# A minibinder against the strands of ribosomal protein bL21

Target, large ribosomal subunit protein bL21: MYAIIESGGKQYKVQEGSAINVEKLDAEVGTTVEISKVLLVGNDGKVTVGTPVVEGSKVVAKILEHGKAKKVIAFRYKPKKHVRVKKGHRQPYTKIAIESISI

Starting binder, 91 residues: SQEEEDARFLRMLRRIARNLKRRLDRAEAEGASAAKVYRLRTQLTVLEALIDDIVDNAGPGMFEKYMRVLRENAKSPTARAILQRVERAMQ

This is the structural model for those sequences.
């Protein structure tokens, strides 16, 4: 069984027992959060797609850590406008462990 | 044959996913609206999950099965958008 969840405007494929980095959450390490923005659930070839969320579903996750991604330097040049993206950015993240997916 | 139809369907879904990925990358690079980026990313993520599900779980007749999945979920704007891309590609 797997789910597609939304957190922080981004989407993630998750399974019970997986750990992923998501956009930073305002929650203490060691606490549990419920994610109700479940966009899709797949189980043994049966797929339910949310409208926009799958009603009655929840993903329970534990906060493992907060951190910042490795430093990235991105440069995008537009000849007519001379546009640059922010240099030296480290994206804040929260690592979560998926404890359960219920439907 | 059913095997040929199923293989063609999987190749078509992978092509649609690549096209969505290119559109998403372009939208992000050009600073498109958050709403447009969100829609493209959601469609791609869902489509990639469906492709994975097909690879992991589907037996013969995956074309008919997953077309039914998309049609049964067409109330979802995301599933509808994917279905429309598939139907267009089939023509």
């Amino acid at each position: 069984m797997y789910a597609i969840i939304e957190s922080g405007g981004k989407q993630y494929k998750v399974q019970e027992g997986s750990a992923i980095n998501v956009e930073k959450l305002d929650a203490e390490v060691g606490t549990t959060v419920e994610i109700s923005k479940v966009l899709l659930v797949g189980n043994d070839g049966k797929v339910t797609v949310g409208t926009p969320v799958v009603e009655g579903s929840k993903v329970v996750a534990k906060i493992l850590e907060h951190g910042k991604a490795k430093k990235v330097i991105a440069f995008r040049y537009k000849p007519k406008k001379h546009v640059r993206v922010k240099k030296g950015h480290r994206q804040p993240y929260t690592k979560i462990a998926i404890e359960s997916i219920s439907i | 044959s059913q095997e040929e139809e199923d293989a063609r369907f999987l190749r078509m879904l992978r092509r649609i996913a690549r096209n969505l990925k290119r559109r998403l990358d372009r939208a992000e690079a050009e600073g498109a609206s958050a709403a447009k980026v969100y829609r493209l990313r959601t469609q791609l993520t869902v489509l990639e999950a469906l492709i994975d599900d097909i690879v992991d779980n589907a037996g013969p007749g995956m074309f008919e099965k997953y077309m039914r999945v998309l049609r049964e979920n067409a109330k979802s704007p995301t599933a509808r958008a994917i279905l429309q891309r598939v139907e267009r590609a089939m023509q």

The site lay mostly on the target's strands, where nonpolar Ile4, Leu40, Val47 and Val49 were accompanied by polar Tyr2, Glu6, Gln11 and Lys13. The binder's helix 2 supplied most contacts, while helix 3, helix 4 and the loop between them met target Val49. All structures and binding changes described here came from computer predictions, not experiments.

## The binder's Ser76 loop and nearby helices

The first mutant changed Ser76 to Leu. This binder loop serine had rested against target Val49 and hydrogen-bonded to the backbone of target Gly50. The mutation was predicted to be very harmful. No reliable complex emerged, perhaps because leucine added bulk and could not make that bond.

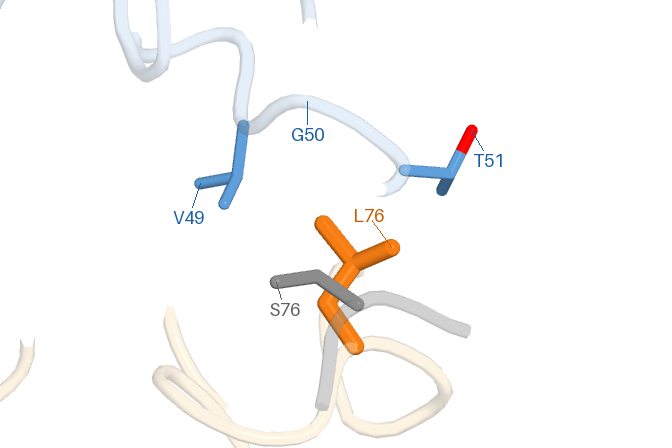
Binder Ser76 to Leu, with the old side chain gray, the new one orange, and target Val49, Gly50 and Thr51 blue. Dashes in these pictures mark polar contacts in a single prediction; some don't hold up in repeat predictions, and the text doesn't count them.

Asp53 to Leu in helix 2 came with Ala79 to Leu in helix 4. The aspartate had grazed target Tyr2, Gly45 and Val47, and the alanine had lain against target Val49. The pair was expected to hurt badly. The binder could not be placed with confidence, and neither leucine could be blamed individually.

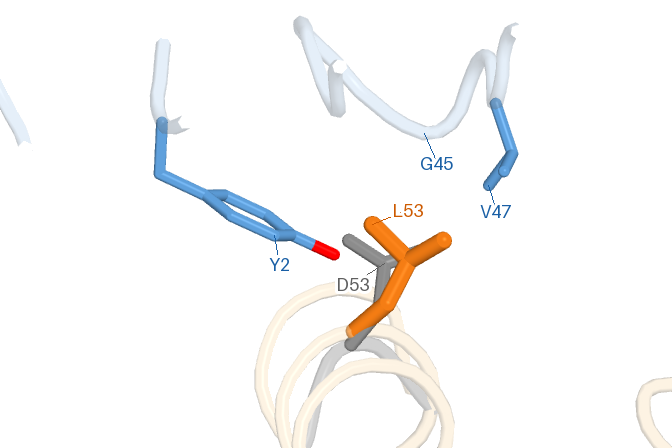
Binder Asp53 to Leu, near target Tyr2, Gly45 and Val47.

## Helix 2 across the target's strands

Tyr38 to His was combined with Val46 to Ile. The tyrosine had hydrogen-bonded to target Glu6 and touched target Gln11, while the valine had met target Leu40. This mutant was predicted to be helpful and became the working design. His38 kept the Glu6 bond, Ile46 reached target Ile4 as well as Leu40, and binder Asn73 gained contact with target Thr48. Fuller nonpolar packing or the smaller ring could have contributed.

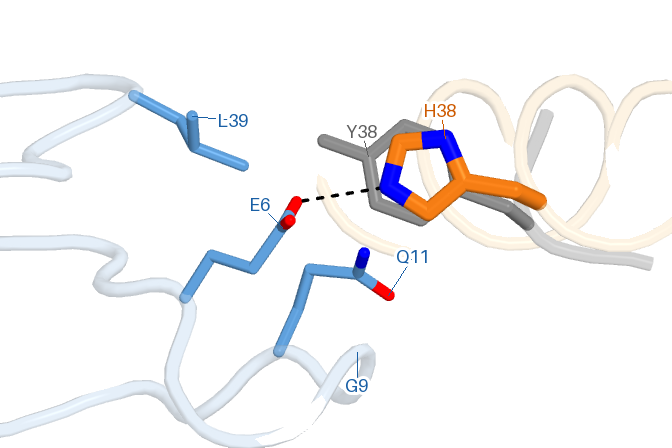
Binder Tyr38 to His, beside target Glu6, Gly9, Gln11 and Leu39.

His38 to Ser and Ile46 to Phe then replaced the partners of target Glu6 and of target Ile4 and Leu40. Together they were predicted to be very harmful, leaving no dependable binding arrangement. Serine may have been too short, or phenylalanine too bulky.

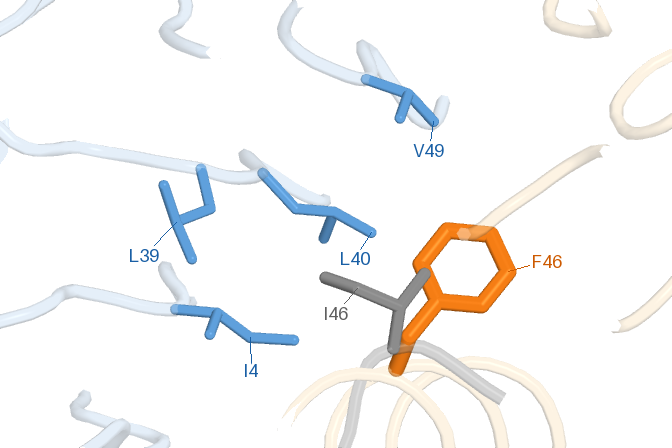
Binder Ile46 to Phe, among target Ile4, Leu39, Leu40 and Val49.

His38 to Gly came with Arg41 to Ser, altering the residues against target Glu6 and Gln11, respectively. The combination was expected to hurt. Ser41 hydrogen-bonded to Gln11, but the Glu6 bond disappeared and binder Ile46 left target Ile4, losses that plausibly outweighed the gain.

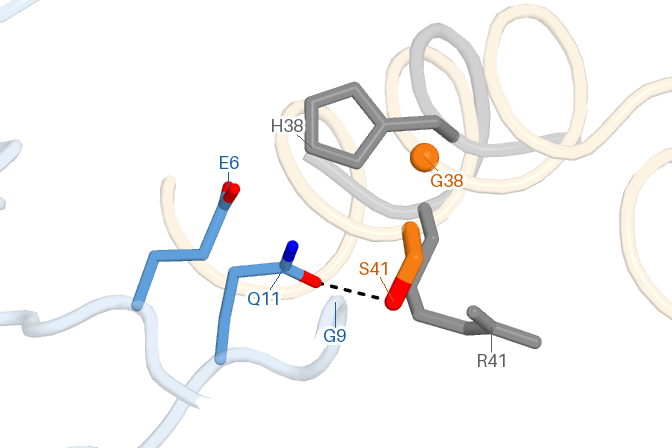
Binder His38 to Gly and Arg41 to Ser, with target Glu6, Gly9 and Gln11.

## Around target Val49 and Gln11

In helix 3, Asn73 to Phe replaced an amide that had hydrogen-bonded to the backbone of target Val47 and Val49 and pressed against Thr48 and Val49. It was predicted to be harmful. The ring touched only Val49, which binder Ser76 and Ala79 no longer packed against. This strand probably needed a partner for its polar backbone.

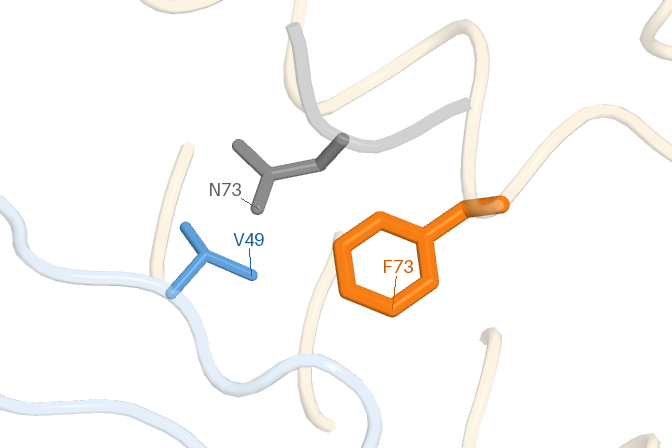
Binder Asn73 to Phe at target Val49, with the old binder superimposed on the new pose.

Back in helix 2, His38 to Asn accompanied Thr45 to Leu. The histidine had bonded to target Glu6, and the threonine had sat against target Ile4 and Gln11. This mutant was expected to hurt. Leu45 retained those neighbours, but Asn38 missed Glu6, and binder Ala49 shifted from target Ile4 to Tyr2. Either the missing bond or the altered packing could have been responsible.

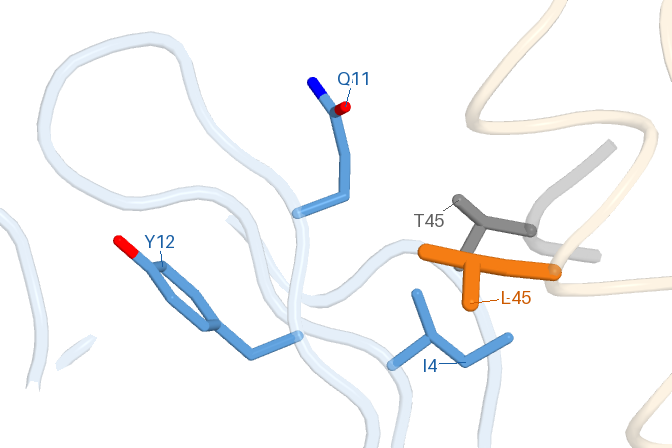
Binder Thr45 to Leu, facing target Ile4, Gln11 and Tyr12.

Arg41 to Tyr was paired with Thr42 to Gln. The arginine had leaned on target Gln11, while the threonine only brushed target Gln11 and Leu39. The pair was predicted to be harmful. Tyr41 touched target Lys10 and Gln11, and Gln42 bonded to target Glu6 and met Leu39. Binder Asn73 lost target Thr48, but the contacts offered no clear explanation.

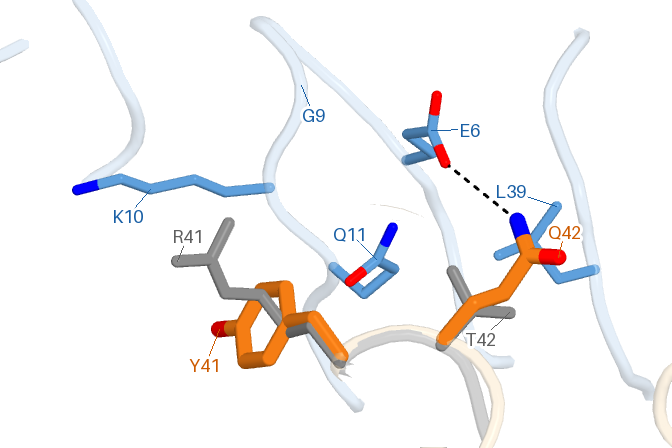
Binder Arg41 to Tyr and Thr42 to Gln, with target Glu6, Lys10, Gln11 and Leu39.

Thr42 to Ile and Asn73 to Gly changed that lightly engaged threonine and the amide bonded to the target backbone. They were expected to hurt. Ile42 settled against target Gln11 and Leu39, and contacts formed at target Gly45 and Val47. However, the amide's bonds vanished and binder Ser76 and Ala79 again lost their packing on target Val49, suggesting that Asn73 had positioned this whole region.

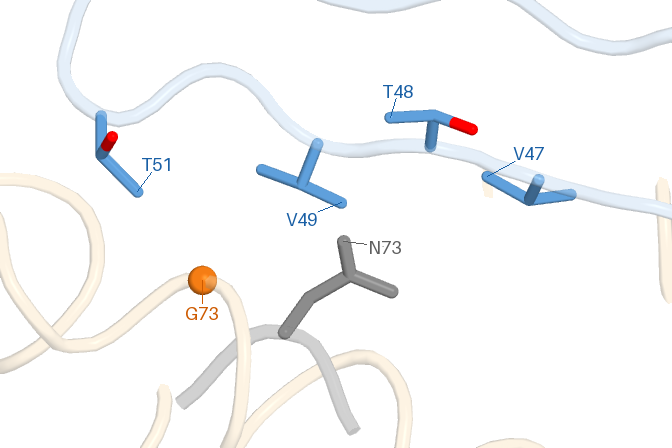
Binder Asn73 to Gly, alongside target Val47, Thr48, Val49 and Thr51.

Arg41 to Tyr, at the contact with target Gln11, recurred with Asn73 to Arg, at the bonds to target Val47 and Val49. This combination was predicted to be very harmful and gave no trustworthy complex. Arginine may have been too long to reproduce the amide's bonds, although its effect was not isolated.

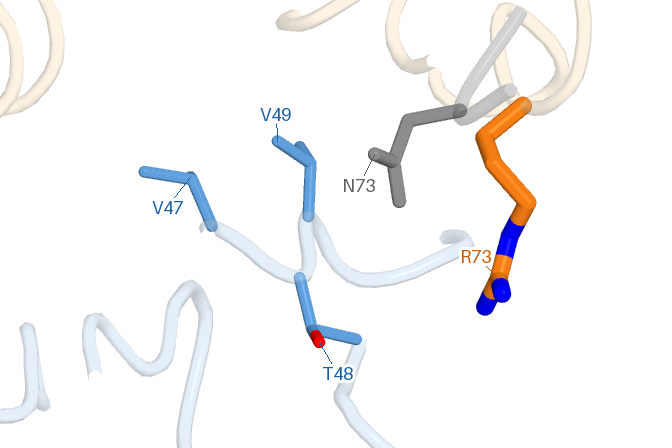
Binder Asn73 to Arg, next to target Val47, Thr48 and Val49.

## Small residues facing target Ile4 and Gly50

Ala49 to Glu changed a helix 2 residue that had sat against target Ile4. It was expected to hurt greatly. The binder's placement became uncertain, probably because a larger, charged group did not suit this nonpolar contact.

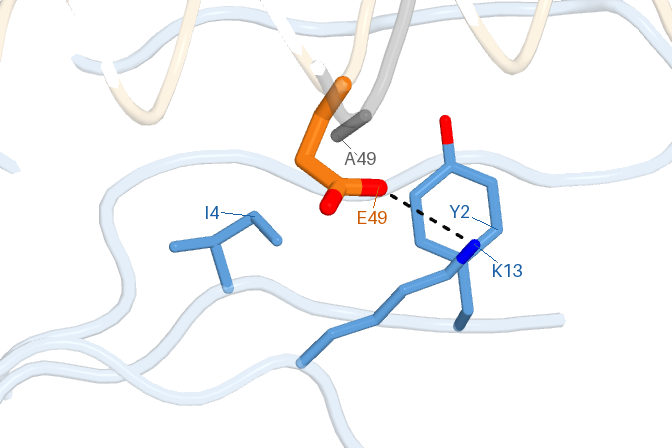
Binder Ala49 to Glu, near target Tyr2, Ile4 and Lys13.

Ser76 to Phe revisited the loop residue that touched target Val49 and bonded to the Gly50 backbone. The mutation was predicted to be very harmful. As with leucine, no convincing complex resulted, which suggested a need for a small hydrogen-bonding side chain.

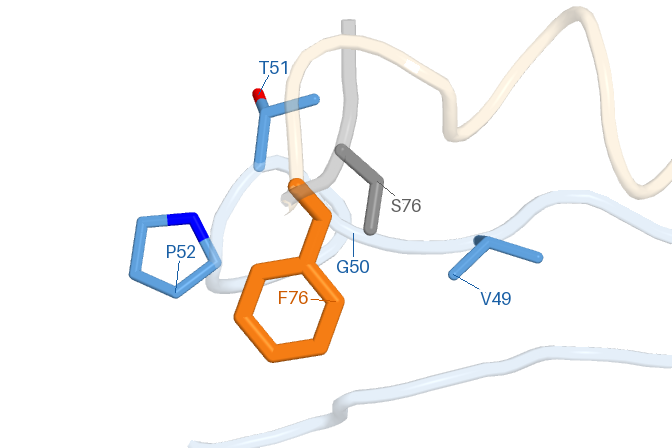
Binder Ser76 to Phe, overlaid on the earlier design's pose, with target Val49, Gly50, Thr51 and Pro52.

## Helix 2 beside target Glu6, Gln11 and Lys13

Arg41 to Met exchanged the side chain lying against target Gln11. It was expected to help greatly and was carried into the working design. Met41 kept that contact, and binder Thr45 gained a hydrogen bond to Gln11. A flexible, uncharged chain may have let the glutamine settle more favorably against the helix.

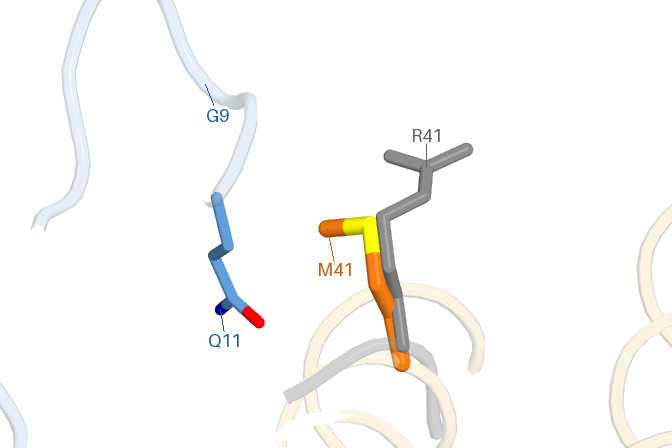
Binder Arg41 to Met, beside target Gly9 and Gln11.

Asp52 to Glu came with Ile54 to Phe. The aspartate had formed a salt bridge with target Lys13, whereas the isoleucine had no consistent target contact. The pair was predicted to be helpful, and both joined the working design. Glu52 preserved the bridge and Phe54 stayed off the target, while binder Ile46 lost target Ile4 and binder Lys65 lost target Gly45. Better bridge geometry or internal packing was possible, but the contacts did not explain the gain.

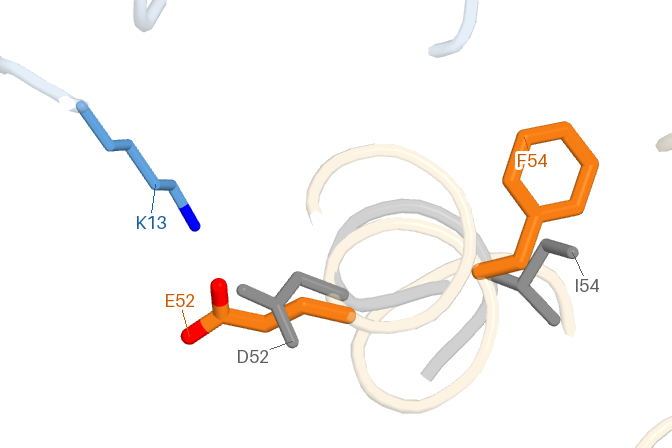
Binder Asp52 to Glu and Ile54 to Phe, with target Lys13.

His38 to Tyr and Leu50 to Ile altered the partner of target Glu6 and a leucine nestled against target Leu40 and Val47. The mutant was predicted to be very harmful. Tyr38 still bonded to Glu6, but Ile50 scarcely reached its neighbours, and binder Asp53 lost a hydrogen bond to target Tyr2. Branching nearer the backbone may have spoiled the fit at position 50.

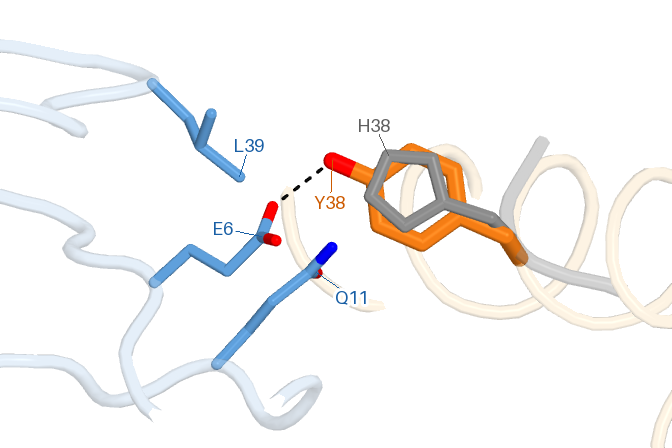
Binder His38 to Tyr, with target Glu6, Gln11 and Leu39.

His38 to Tyr, opposite target Glu6, was also combined with Ala58 to Asp, at a loop position without lasting target contact. These mutations were expected to hurt. The Glu6 bond persisted and Asp58 remained uninvolved, but binder Leu50 lost target Leu40, which may have contributed.

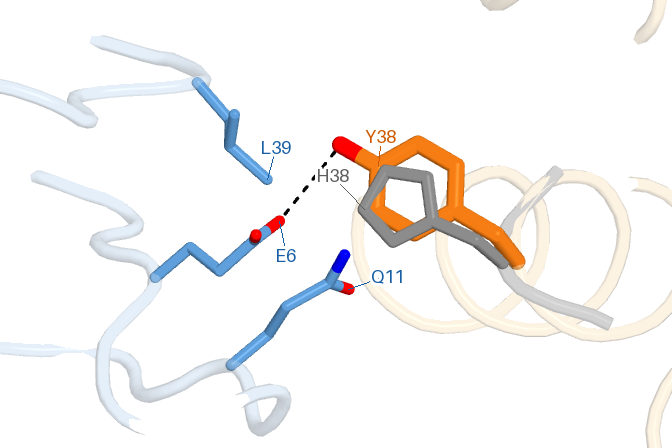
Binder His38 to Tyr, near target Glu6, Gln11 and Leu39.

Glu5 to Leu, at a helix 1 position that made no regular contact with the target, accompanied His38 to Tyr at the target Glu6 contact. The pair was expected to hurt severely. Leu5 stayed clear of the target and Tyr38 held Glu6, so the contacts left the result unexplained.

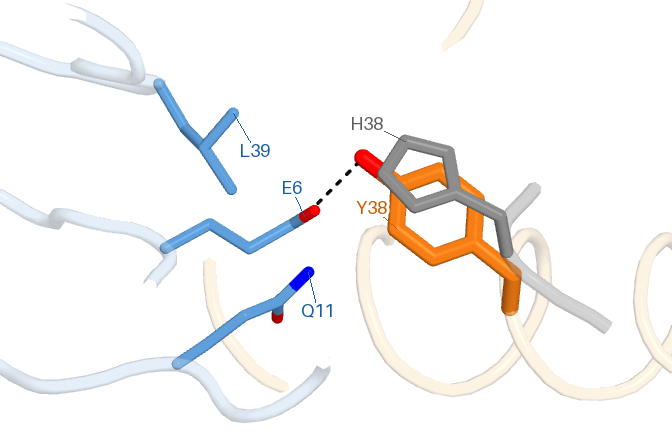
Binder His38 to Tyr, facing target Glu6, Gln11 and Leu39.

On its own, His38 to Tyr replaced the ring that touched and hydrogen-bonded to target Glu6. It was predicted to be harmful, although tyrosine made the same contacts. Histidine's smaller size, or its capacity to carry positive charge, may have suited the glutamate better. The milder loss here suggested that Leu50 to Ile and Glu5 to Leu had each added a cost.

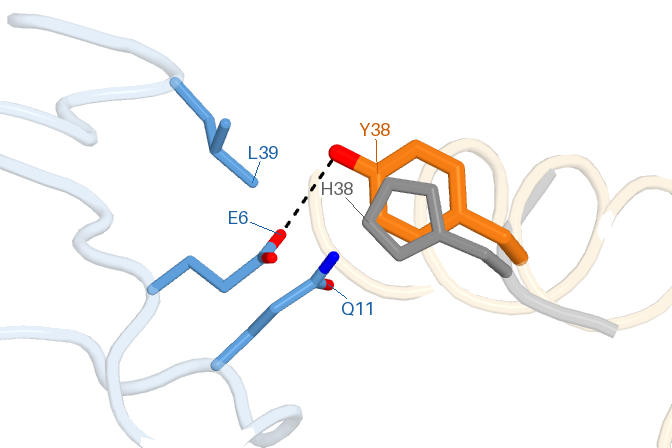
Binder His38 to Tyr, beside target Glu6, Gln11 and Leu39.

## The whole interface

The best design carried Tyr38 to His, Arg41 to Met, Val46 to Ile, Asp52 to Glu and Ile54 to Phe. Together these were expected to help greatly relative to the start, and the interface was modelled with confidence.

Final binder: SQEEEDARFLRMLRRIARNLKRRLDRAEAEGASAAKVHRLMTQLTILEALIEDFVDNAGPGMFEKYMRVLRENAKSPTARAILQRVERAMQ

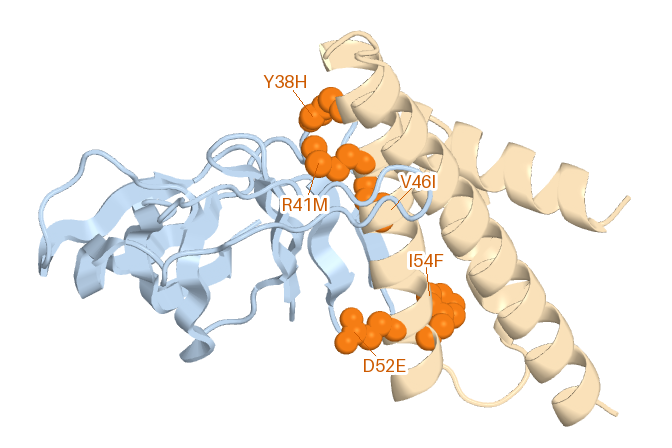
The final complex, with the target pale blue, the binder pale orange, and side chains that differ from the start as orange spheres.

Along binder helix 2, the predictions favored histidine at 38 for target Glu6, and methionine at 41 with hydrogen-bonding threonines at 42 and 45 around target Gln11. Methionine gave the clearest gain from a single mutation. Binder Ile46, Ala49 and Leu50 supplied aliphatic packing against target Leu40, Ile4 and Val47, while acidic residues at 52 and 53 met target Lys13 and Tyr2.

Around target Val49, the predictions favored short polar side chains bonded to the target backbone, namely binder Asn73 and Ser76, with binder Val69 and Ala79 packing nearby. They disfavored bulky nonpolar residues at 73 or 76, glutamate at 49 and tyrosine at 38. Phenylalanine at 46, isoleucine at 50 and leucine at 5, 53 or 79 were also suspect, though each appeared only in a paired mutant. Added nonpolar bulk was no substitute, in these models, for well-placed hydrogen bonds to the target's backbone.